User: An arginine on a target loop, beside a histidine, forms a salt bridge with this antibody's heavy chain. The target is 4'-demethylrebeccamycin synthase from Mycobacteriales, possibly just one domain.

Target sequence: MTAILLCATPLAGHVGPLTTLGADLRRHGYEVHLLTGSRFATSVDAAGLHHHSLSGAADFDERDPSTFVPHADRYTGLALSRYQVEQTFVRPIPDQAAAVERLVGDHHVDAVLTDGTFAGALPLLSVPAHRRPPVLGVGVMPLVLVYDRSMTTAVCIGGNDVSWVEPAALA

Starting antibody Fv: VH: QVQLQQSGTELMRPGASVKISCKAFGYTFTGYDMNWMKQRPGQGLDWIGYIYPGKGVITNNRKFKGKATLTVDRSSSTAYMELSSLTSEDSAVYYCARLGLFLTGLDYWGQGTLVTVSA VL: DIVLTQSPTYLAVSLGQRATISCRASESLYNPLYNYLHWYQQKPGQPPKLLIYRASNLQSGIPARFSGSGSRTDFTLTINPVETDDVATYYCQQTVTELYTFGSGTKLEIK

Folding the sequences together gives this model.
């Protein structure tokens, strides 16, 4: 049985598409795990997937700004935008990475499919290729979000077809 | 409980070959790199190389290319290192050690195998 | 090759005091989230024992008086307080590249 780990930032617009992808993979005979926020447990379980909760800074609720942007009132303009991006997509990375390592170790994961904004899967790329699962990006737009300066093969969901993007270094 | 058990002391003559074993217990042998290190008396540690038993992938320190040959027997969960054309420079304690899954260090070590090469 | 330079080579510390051991790398050990620098303790006649992995993470079963810090090229192992059981040689080691290397070692003694 091939095991797939899907990783999604706990935002409804990211979890929804990855849950749909996961359900399709499950129908094709894959064992599917979805790592995301705890508030999505019921909907992910209902899709027949194995839900795993993020913890700490990574397990925020977008409906309650105090769970991830408690000091937003201190900022305006571009500074506010920067604060929001940092708290939503950067601050969670260590907790995301710890969860990915645990799940890959616990479940003999054969591939990791990660939401483009979920950078916590990228530290796996430091592991030699012979002993890690491939890491594939999944986006609702034709963009690959890279936390580090390297990219791996990406899967783009949007438009007509899924496509692969060669790894590239970020400056 | 993870344990690595190495073969015993080897007393060898120059020009001979020796094969050291490292038997793994308590974990999935094919899932981790097995590393080998050399330590001469009173000296530091030299990394020889590793073998990944799951796919047979080998990476050697170029200092030991042609000297050390790494193999595994998956059915017995045993890693081997063969040292060829022994000289007195090969007299040392040799260790096997497992590398943690996410490059988290050499987390379990064998007890060491003393190889003495004398004329 | 990445060279790891440890200092001091020998360290004598009074029982109950703080010992500080330095490891400097010839290249950054950071990639992309972690520093791949590990610390080991080796007592005479024994194999090395992992203390700290990825610069600052305490290995299971290691006393909390051991800690690691540092980033990129400069790393420190701290033992506080030093106990008699800590008399040993300490090595740093890197796994950021596929040619793993060790530091030359620091021998700790009690004054």
């Amino acid at each position: 049985m091939t095991a797939i780990l899907l990783c999604a930032t706990p935002l409804a617009g990211h979890v929804g598409p990855l849950t749909t992808l996961g359900a399709d993979l499950r129908r094709h005979g894959y064992e599917v795990h979805l790592l995301t926020g705890s508030r999505f447990a019921t909907s992910v379980d209902a899709a027949g997937l194995h839900h795993h909760s993020l913890s700490g800074a990574a397990d925020f609720d977008e409906r309650d700004p105090s769970t991830f942007v408690p000091h937003a009132d201190r900022y305006t303009g571009l500074a506010l935008s920067r604060y929001q991006v940092e708290q939503t997509f950067v601050r969670p990375i260590p907790d995301q990475a710890a969860a990915v390592e645990r799940l890959v170790g616990d479940h003999h994961v054969d591939a990791v499919l990660t939401d483009g904004t979920f950078a916590g899967a990228l530290p796996l790329l430091s592991v030699p290729a012979h002993r890690r699962p491939p890491v594939l990006g999944v986006g609702v737009m034709p963009l690959v979000l890279v936390y580090d300066r390297s990219m791996t093969t990406a899967v783009c969901i949007g438009g007509n077809d899924v496509s692969w993007v060669e790894p590239a270094a970020l400056a | 409980q993870v344990q690595l058990q190495q073969s015993g002391t080897e007393l060898m003559r120059p020009g001979a070959s020796v094969k050291i074993s490292c038997k793994a217990f308590g974990y999935t042998f094919t899932g981790y790199d097995m590393n080998w290190m050399k330590q001469r008396p009173g000296q530091g540690l030299d990394w020889i190389g590793y073998i990944y038993p799951g796919k047979g992938v080998i990476t050697n320190n170029r200092k030991f290319k042609g000297k050390a040959t790494l193999t595994v027997d998956r059915s017995s969960s045993t890693a081997y290192m063969e040292l060829s054309s022994l000289t007195s420079e090969d007299s040392a304690v040799y260790y096997c050690a497992r590398l943690g899954l996410f490059l988290t260090g050499l987390d379990y070590w064998g007890q060491g195998t003393l190889v003495t090469v004398s004329a | 090759d990445i060279v790891l330079t440890q200092s001091p080579t020998y360290l004598a510390v009074s029982l109950g005091q703080r010992a500080t051991i330095s490891c400097r790398a010839s290249e950054s050990l950071y990639n992309p989230l972690y520093n791949y620098l590990h610390w080991y303790q080796q007592k005479p006649g024994q194999p090395p024992k992992l203390l700290i992995y990825r610069a600052s993470n305490l290995q299971s079963g290691i006393p909390a008086r051991f800690s690691g810090s540092g980033s990129r090229t400069d790393f420190t192992l701290t033992i506080n307080p030093v106990e008699t059981d800590d008399v040993a040689t300490y090595y740093c080691q890197q796994t950021v590249t596929e040619l793993y290397t060790f530091g030359s070692g620091t021998k700790l003694e009690i004054k």

How is it held?

Model: The heavy chain surrounds that pair, target H130 and R131, while light CDR-L1 lies along target P123 and S126. Numbering is sequential along each chain. All structures and outcomes here come from prediction, with nothing measured in a lab. Each step is compared with the baseline, the best design so far.

User: What does light Y34F do?

Model: Y34, in CDR-L1, packs against target P123. The mutant is a much poorer predicted binder, with no reliable pose. Only a hydroxyl is removed, so it may matter, though the contacts don't show why.

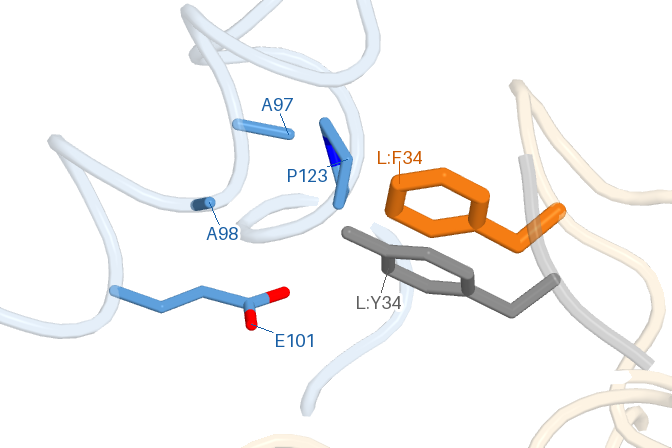
Light Y34F near target E101 and P123, with the old side chain gray, the new one orange and target residues blue. These views use one predicted model apiece and draw its polar contacts as dashes; the text follows the consensus of the predictions, so the two can differ.

User: And heavy L101Y?

Model: This CDR-H3 leucine hydrogen-bonds to target R131 through its backbone. Predicted binding is essentially unchanged, so the baseline stays. Tyrosine keeps that bond, adds one to R131's backbone and lies against target V127 and R131. Extra contacts need not bring a gain.

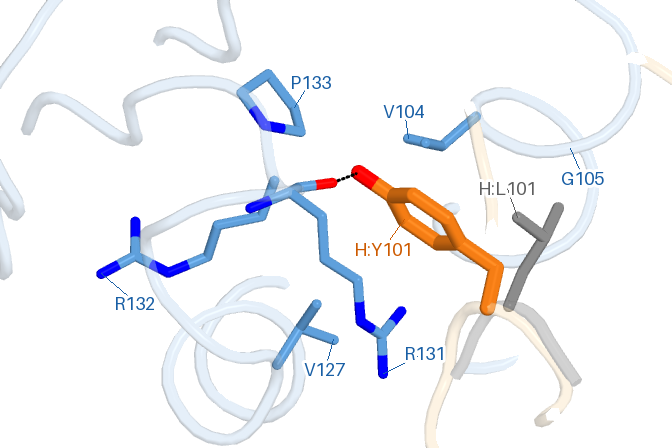
Heavy L101Y with target V127 and R131.

User: What about heavy V57I/light Y36F?

Model: Heavy V57 in CDR-H2 touches target H130, and light Y36 in CDR-L1 rests on target S126. The pair is computed to be strongly unfavorable and yields no trustworthy pose. Either the added bulk or the missing hydroxyl could be responsible.

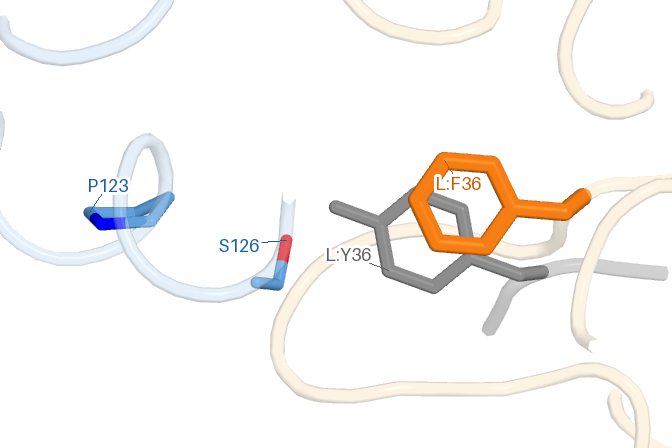
Light Y36F with target P123 and S126.

User: Light N35S?

Model: N35 sits in CDR-L1 without a steady target contact. The mutation is computed to be about neutral and is not kept. Serine makes no lasting contact either, which probably explains the indifference.

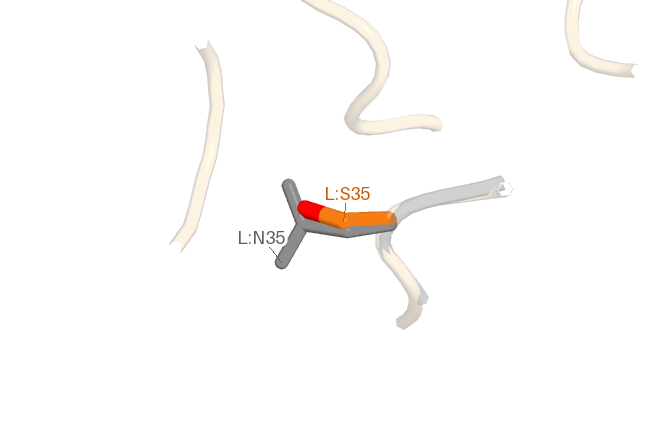
Light N35S, with no target residue close enough to draw.

User: How does heavy L101N/light Y36Q fare?

Model: Heavy L101 supplies the backbone bond to target R131, and light Y36 meets target S126. This is a far poorer predicted binder, lacking a dependable pose. Polar amides replace two large side chains and may pack less well, but their effects can't be separated.

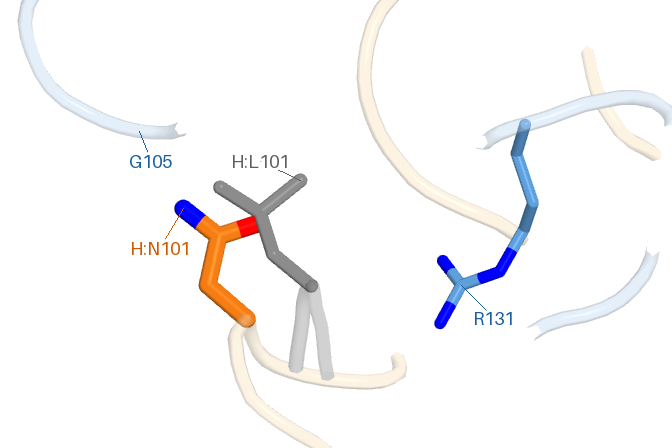
Heavy L101N, laid onto the baseline's pose, with target G105 and R131.

User: What if light Y34P is tried?

Model: That replaces the ring lying against target P123. The result is computed to be very unfavorable, and no pose is convincing. Proline removes the aromatic ring and constrains the backbone. Since phenylalanine also fares badly, the position seems to need the whole tyrosine.

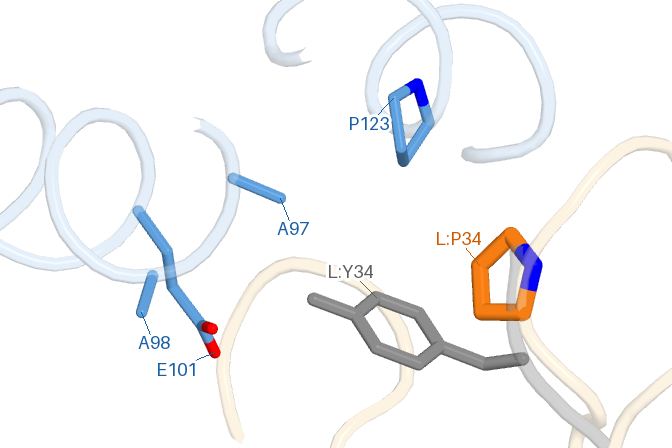
Light Y34P with target A97, A98, E101 and P123.

User: Heavy L99M/L103A?

Model: Both are in CDR-H3, where L99 only grazes target R131 and L103 packs against target P128. Together they give a much poorer predicted binder whose placement is uncertain. Alanine may be too short to cover the proline, though L99M could contribute.

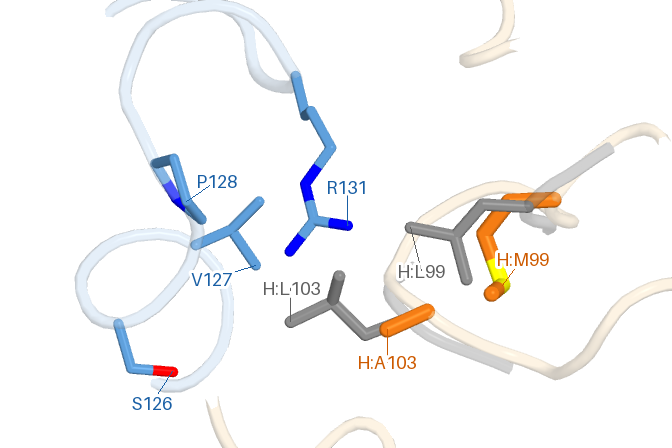
Heavy L99M/L103A with target S126, V127, P128 and R131.

User: What comes of light L33I?

Model: L33 in CDR-L1 touches target I93 and P123. The mutant is a better predicted binder and becomes the baseline. Isoleucine has the same partners, so contacts alone don't explain the gain. Its branching nearer the backbone may suit this nonpolar patch.

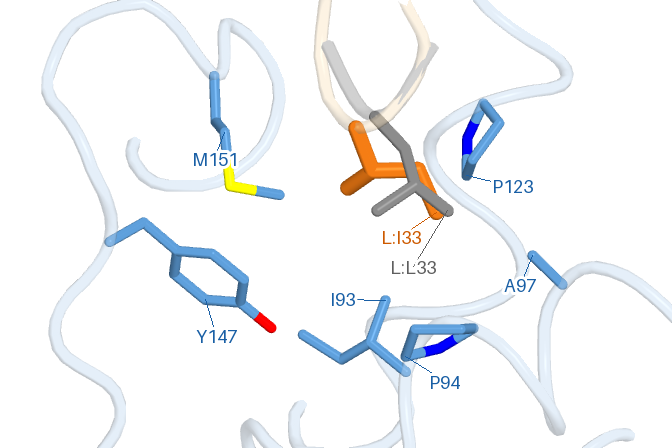
Light L33I with target I93, P94, A97 and P123.

User: And next door, light P32H?

Model: In the baseline, P32 lies against target L122 and P123. The mutation is computed to be favorable and is carried forward with L33I. Histidine keeps both contacts and reaches target L125 and S126, while heavy F102 picks up target V127 and heavy L103 packs against target P128. The larger ring probably helps seat both chains along this stretch.

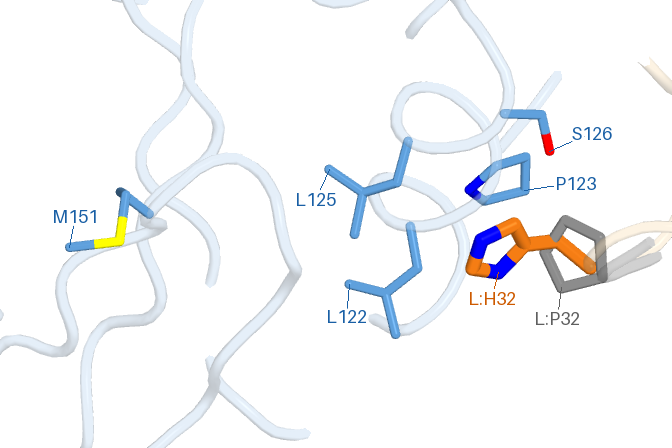
Light P32H with target L122, P123, L125 and S126.

User: What happens with heavy D33G/light N31G?

Model: Heavy D33 in CDR-H1 makes the salt bridge with target R131 and hydrogen-bonds to target H130. Light N31 bonds to target S126. The double mutant is a far poorer predicted binder, with no credible pose. Glycines offer no polar side chains and may loosen the loops, but neither mutation is tested alone.

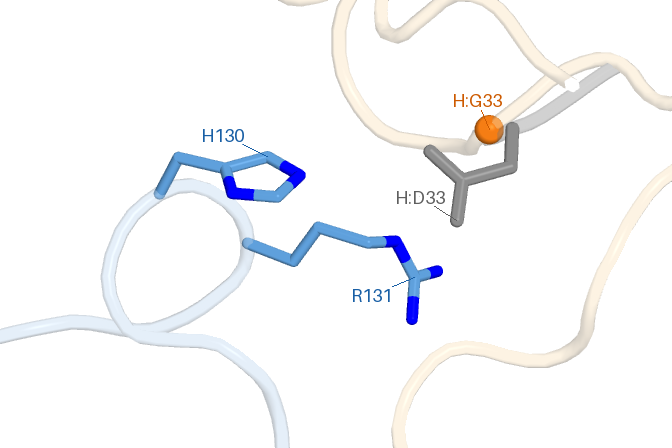
Heavy D33G with target H130 and R131.

User: Light Y36M?

Model: In the current baseline, Y36 both packs against target S126 and hydrogen-bonds to it. Methionine is computed to be strongly unfavorable, leaving the pose unresolved. It keeps nonpolar bulk, but the missing ring and hydroxyl are likely costs.

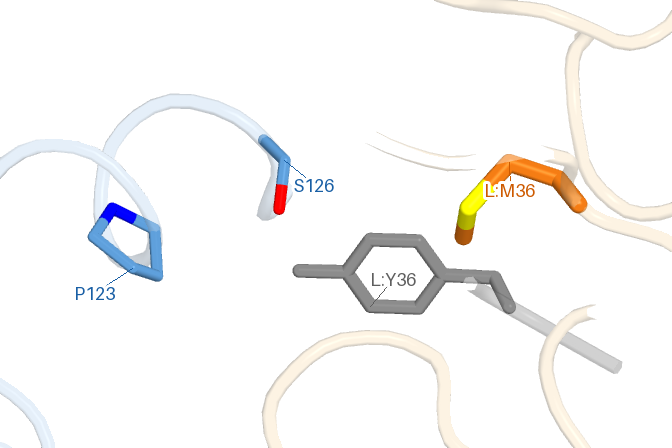
Light Y36M with target P123 and S126.

User: How about light Y36K?

Model: The same tyrosine contacts with target S126 are at stake. Lysine makes a much poorer predicted binder, again without a reliable pose. It can donate hydrogen bonds, but a flexible, charged chain presumably cannot stand in for a hydroxyl held on a rigid ring.

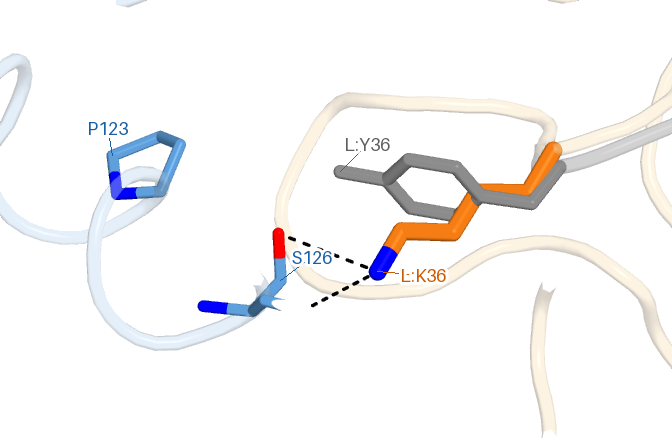
Light Y36K with target P123 and S126.

User: And light Y36F by itself?

Model: This keeps the ring that rests on target S126 and removes the hydroxyl. It is computed to be highly unfavorable, and no firm pose emerges. That points to the hydroxyl's bond with S126, which fits every replacement tried here. Y36F could thus account for the earlier V57I/Y36F result, leaving heavy V57I unjudged.

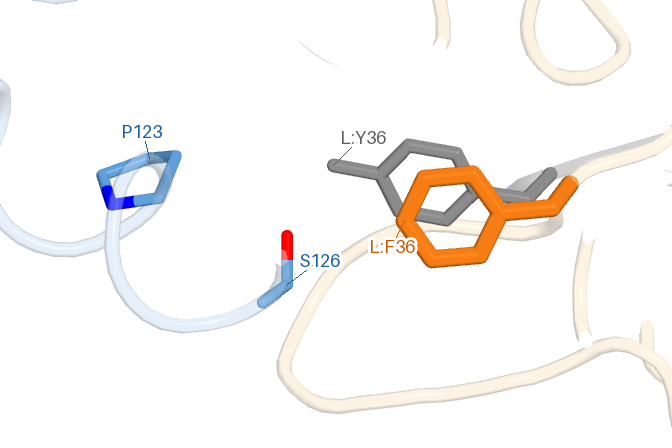
Light Y36F on the current baseline, with target P123 and S126.

User: What does heavy F102L do?

Model: F102 in CDR-H3 packs among target E101, V104, L124 and V127. The mutant is a far poorer predicted binder. Leucine loses V104, and the light chain loses packing of N31 on target S126 and H32 on target P123. The broad ring probably fills this hollow in a way that also positions the light chain.

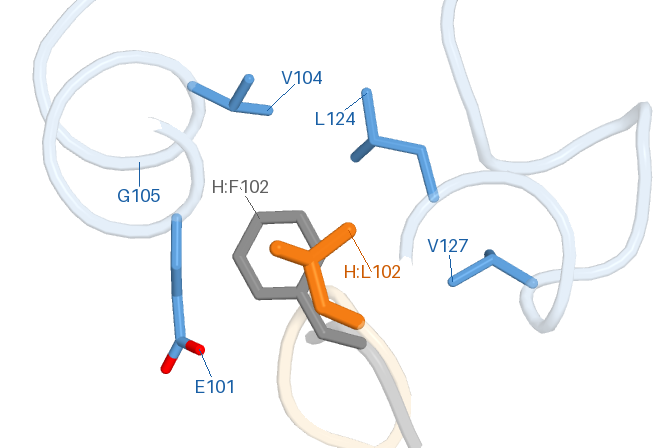
Heavy F102L with target E101, V104, G105, L124 and V127.

User: Light R54K?

Model: R54 in CDR-L2 forms a salt bridge with target E101. The swap is computed to be very unfavorable. Lysine keeps the bridge and light Y34 gains a hydrogen bond to E101, but heavy L103 loses its packing on target P128. The contacts explain this only partly. Arginine's longer reach and flat, forked tip may hold a geometry that charge alone cannot.

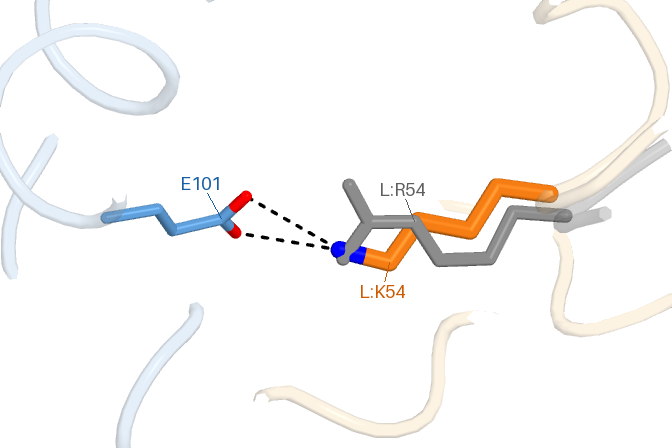
Light R54K with target E101.

User: And heavy L103M/light N31Q?

Model: Heavy L103 covers target V127 and P128, while light N31 packs against and bonds to target S126. The pair gives a better predicted binder and joins the baseline. Methionine keeps both contacts, and glutamine keeps the hydrogen bond. Heavy L101 regains its backbone bond to target R131 and light H32 bonds to target L122's backbone, though heavy F102 loses V127. Longer side chains of similar chemistry may let the loops settle, but neither mutation can be credited alone.

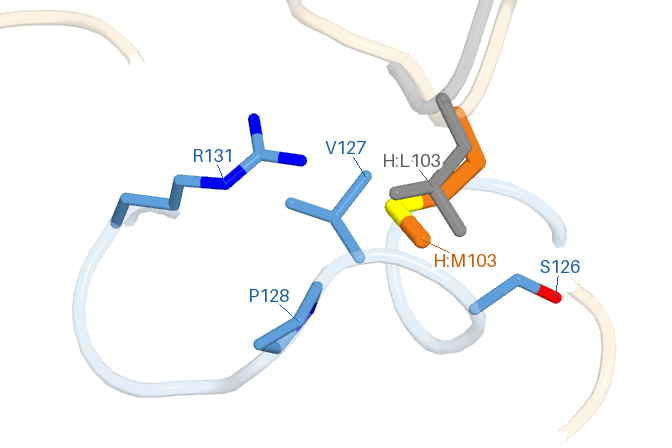
Heavy L103M with target S126, V127, P128 and R131.

User: Which design is best overall?

Model: The one carrying heavy L103M and light N31Q/P32H/L33I. It is a far better predicted binder than the start, with a confidently modelled interface.

Final sequence: VH: QVQLQQSGTELMRPGASVKISCKAFGYTFTGYDMNWMKQRPGQGLDWIGYIYPGKGVITNNRKFKGKATLTVDRSSSTAYMELSSLTSEDSAVYYCARLGLFMTGLDYWGQGTLVTVSA VL: DIVLTQSPTYLAVSLGQRATISCRASESLYQHIYNYLHWYQQKPGQPPKLLIYRASNLQSGIPARFSGSGSRTDFTLTINPVETDDVATYYCQQTVTELYTFGSGTKLEIK

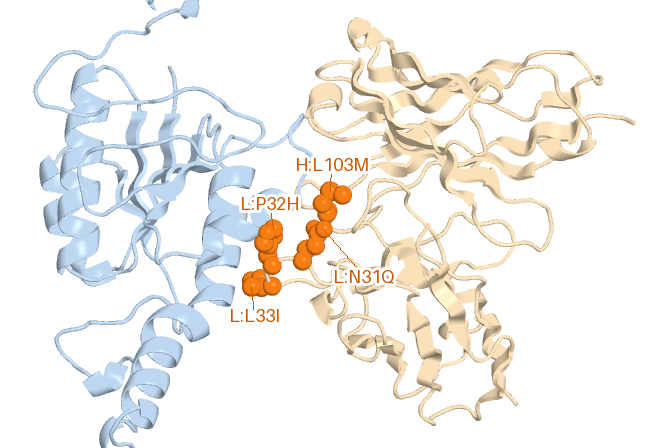
The final complex, with the target pale blue, the antibody pale orange and the mutated side chains as orange spheres.

User: So what does this target want from a binder?

Model: The predictions favor a nonpolar center with precisely placed polar groups. In the center, heavy F102 sets an aromatic ring against target V104 and L124, heavy M103 covers target V127 and P128, and light I33 meets target I93 and P123. Light H32 spans target L122, P123, L125 and S126, with light Q31 also bonding to S126. Tyrosine is preferred at light 34, against P123, and at light 36, bonding to S126.

Opposite charges flank this center: light R54 pairs with target E101, and heavy D33 with target R131. Heavy Y50, Y52 and V57 surround target H130, though the evidence for these and D33 comes mainly from modelled contacts. Heavy 101 tolerates tyrosine, and light 35 tolerates serine.

The predictions argue against removing either light-chain tyrosine hydroxyl, shrinking heavy F102 or replacing light R54 with lysine. Paired mutations also suggest caution about cutting back heavy D33, heavy 103 or light 31.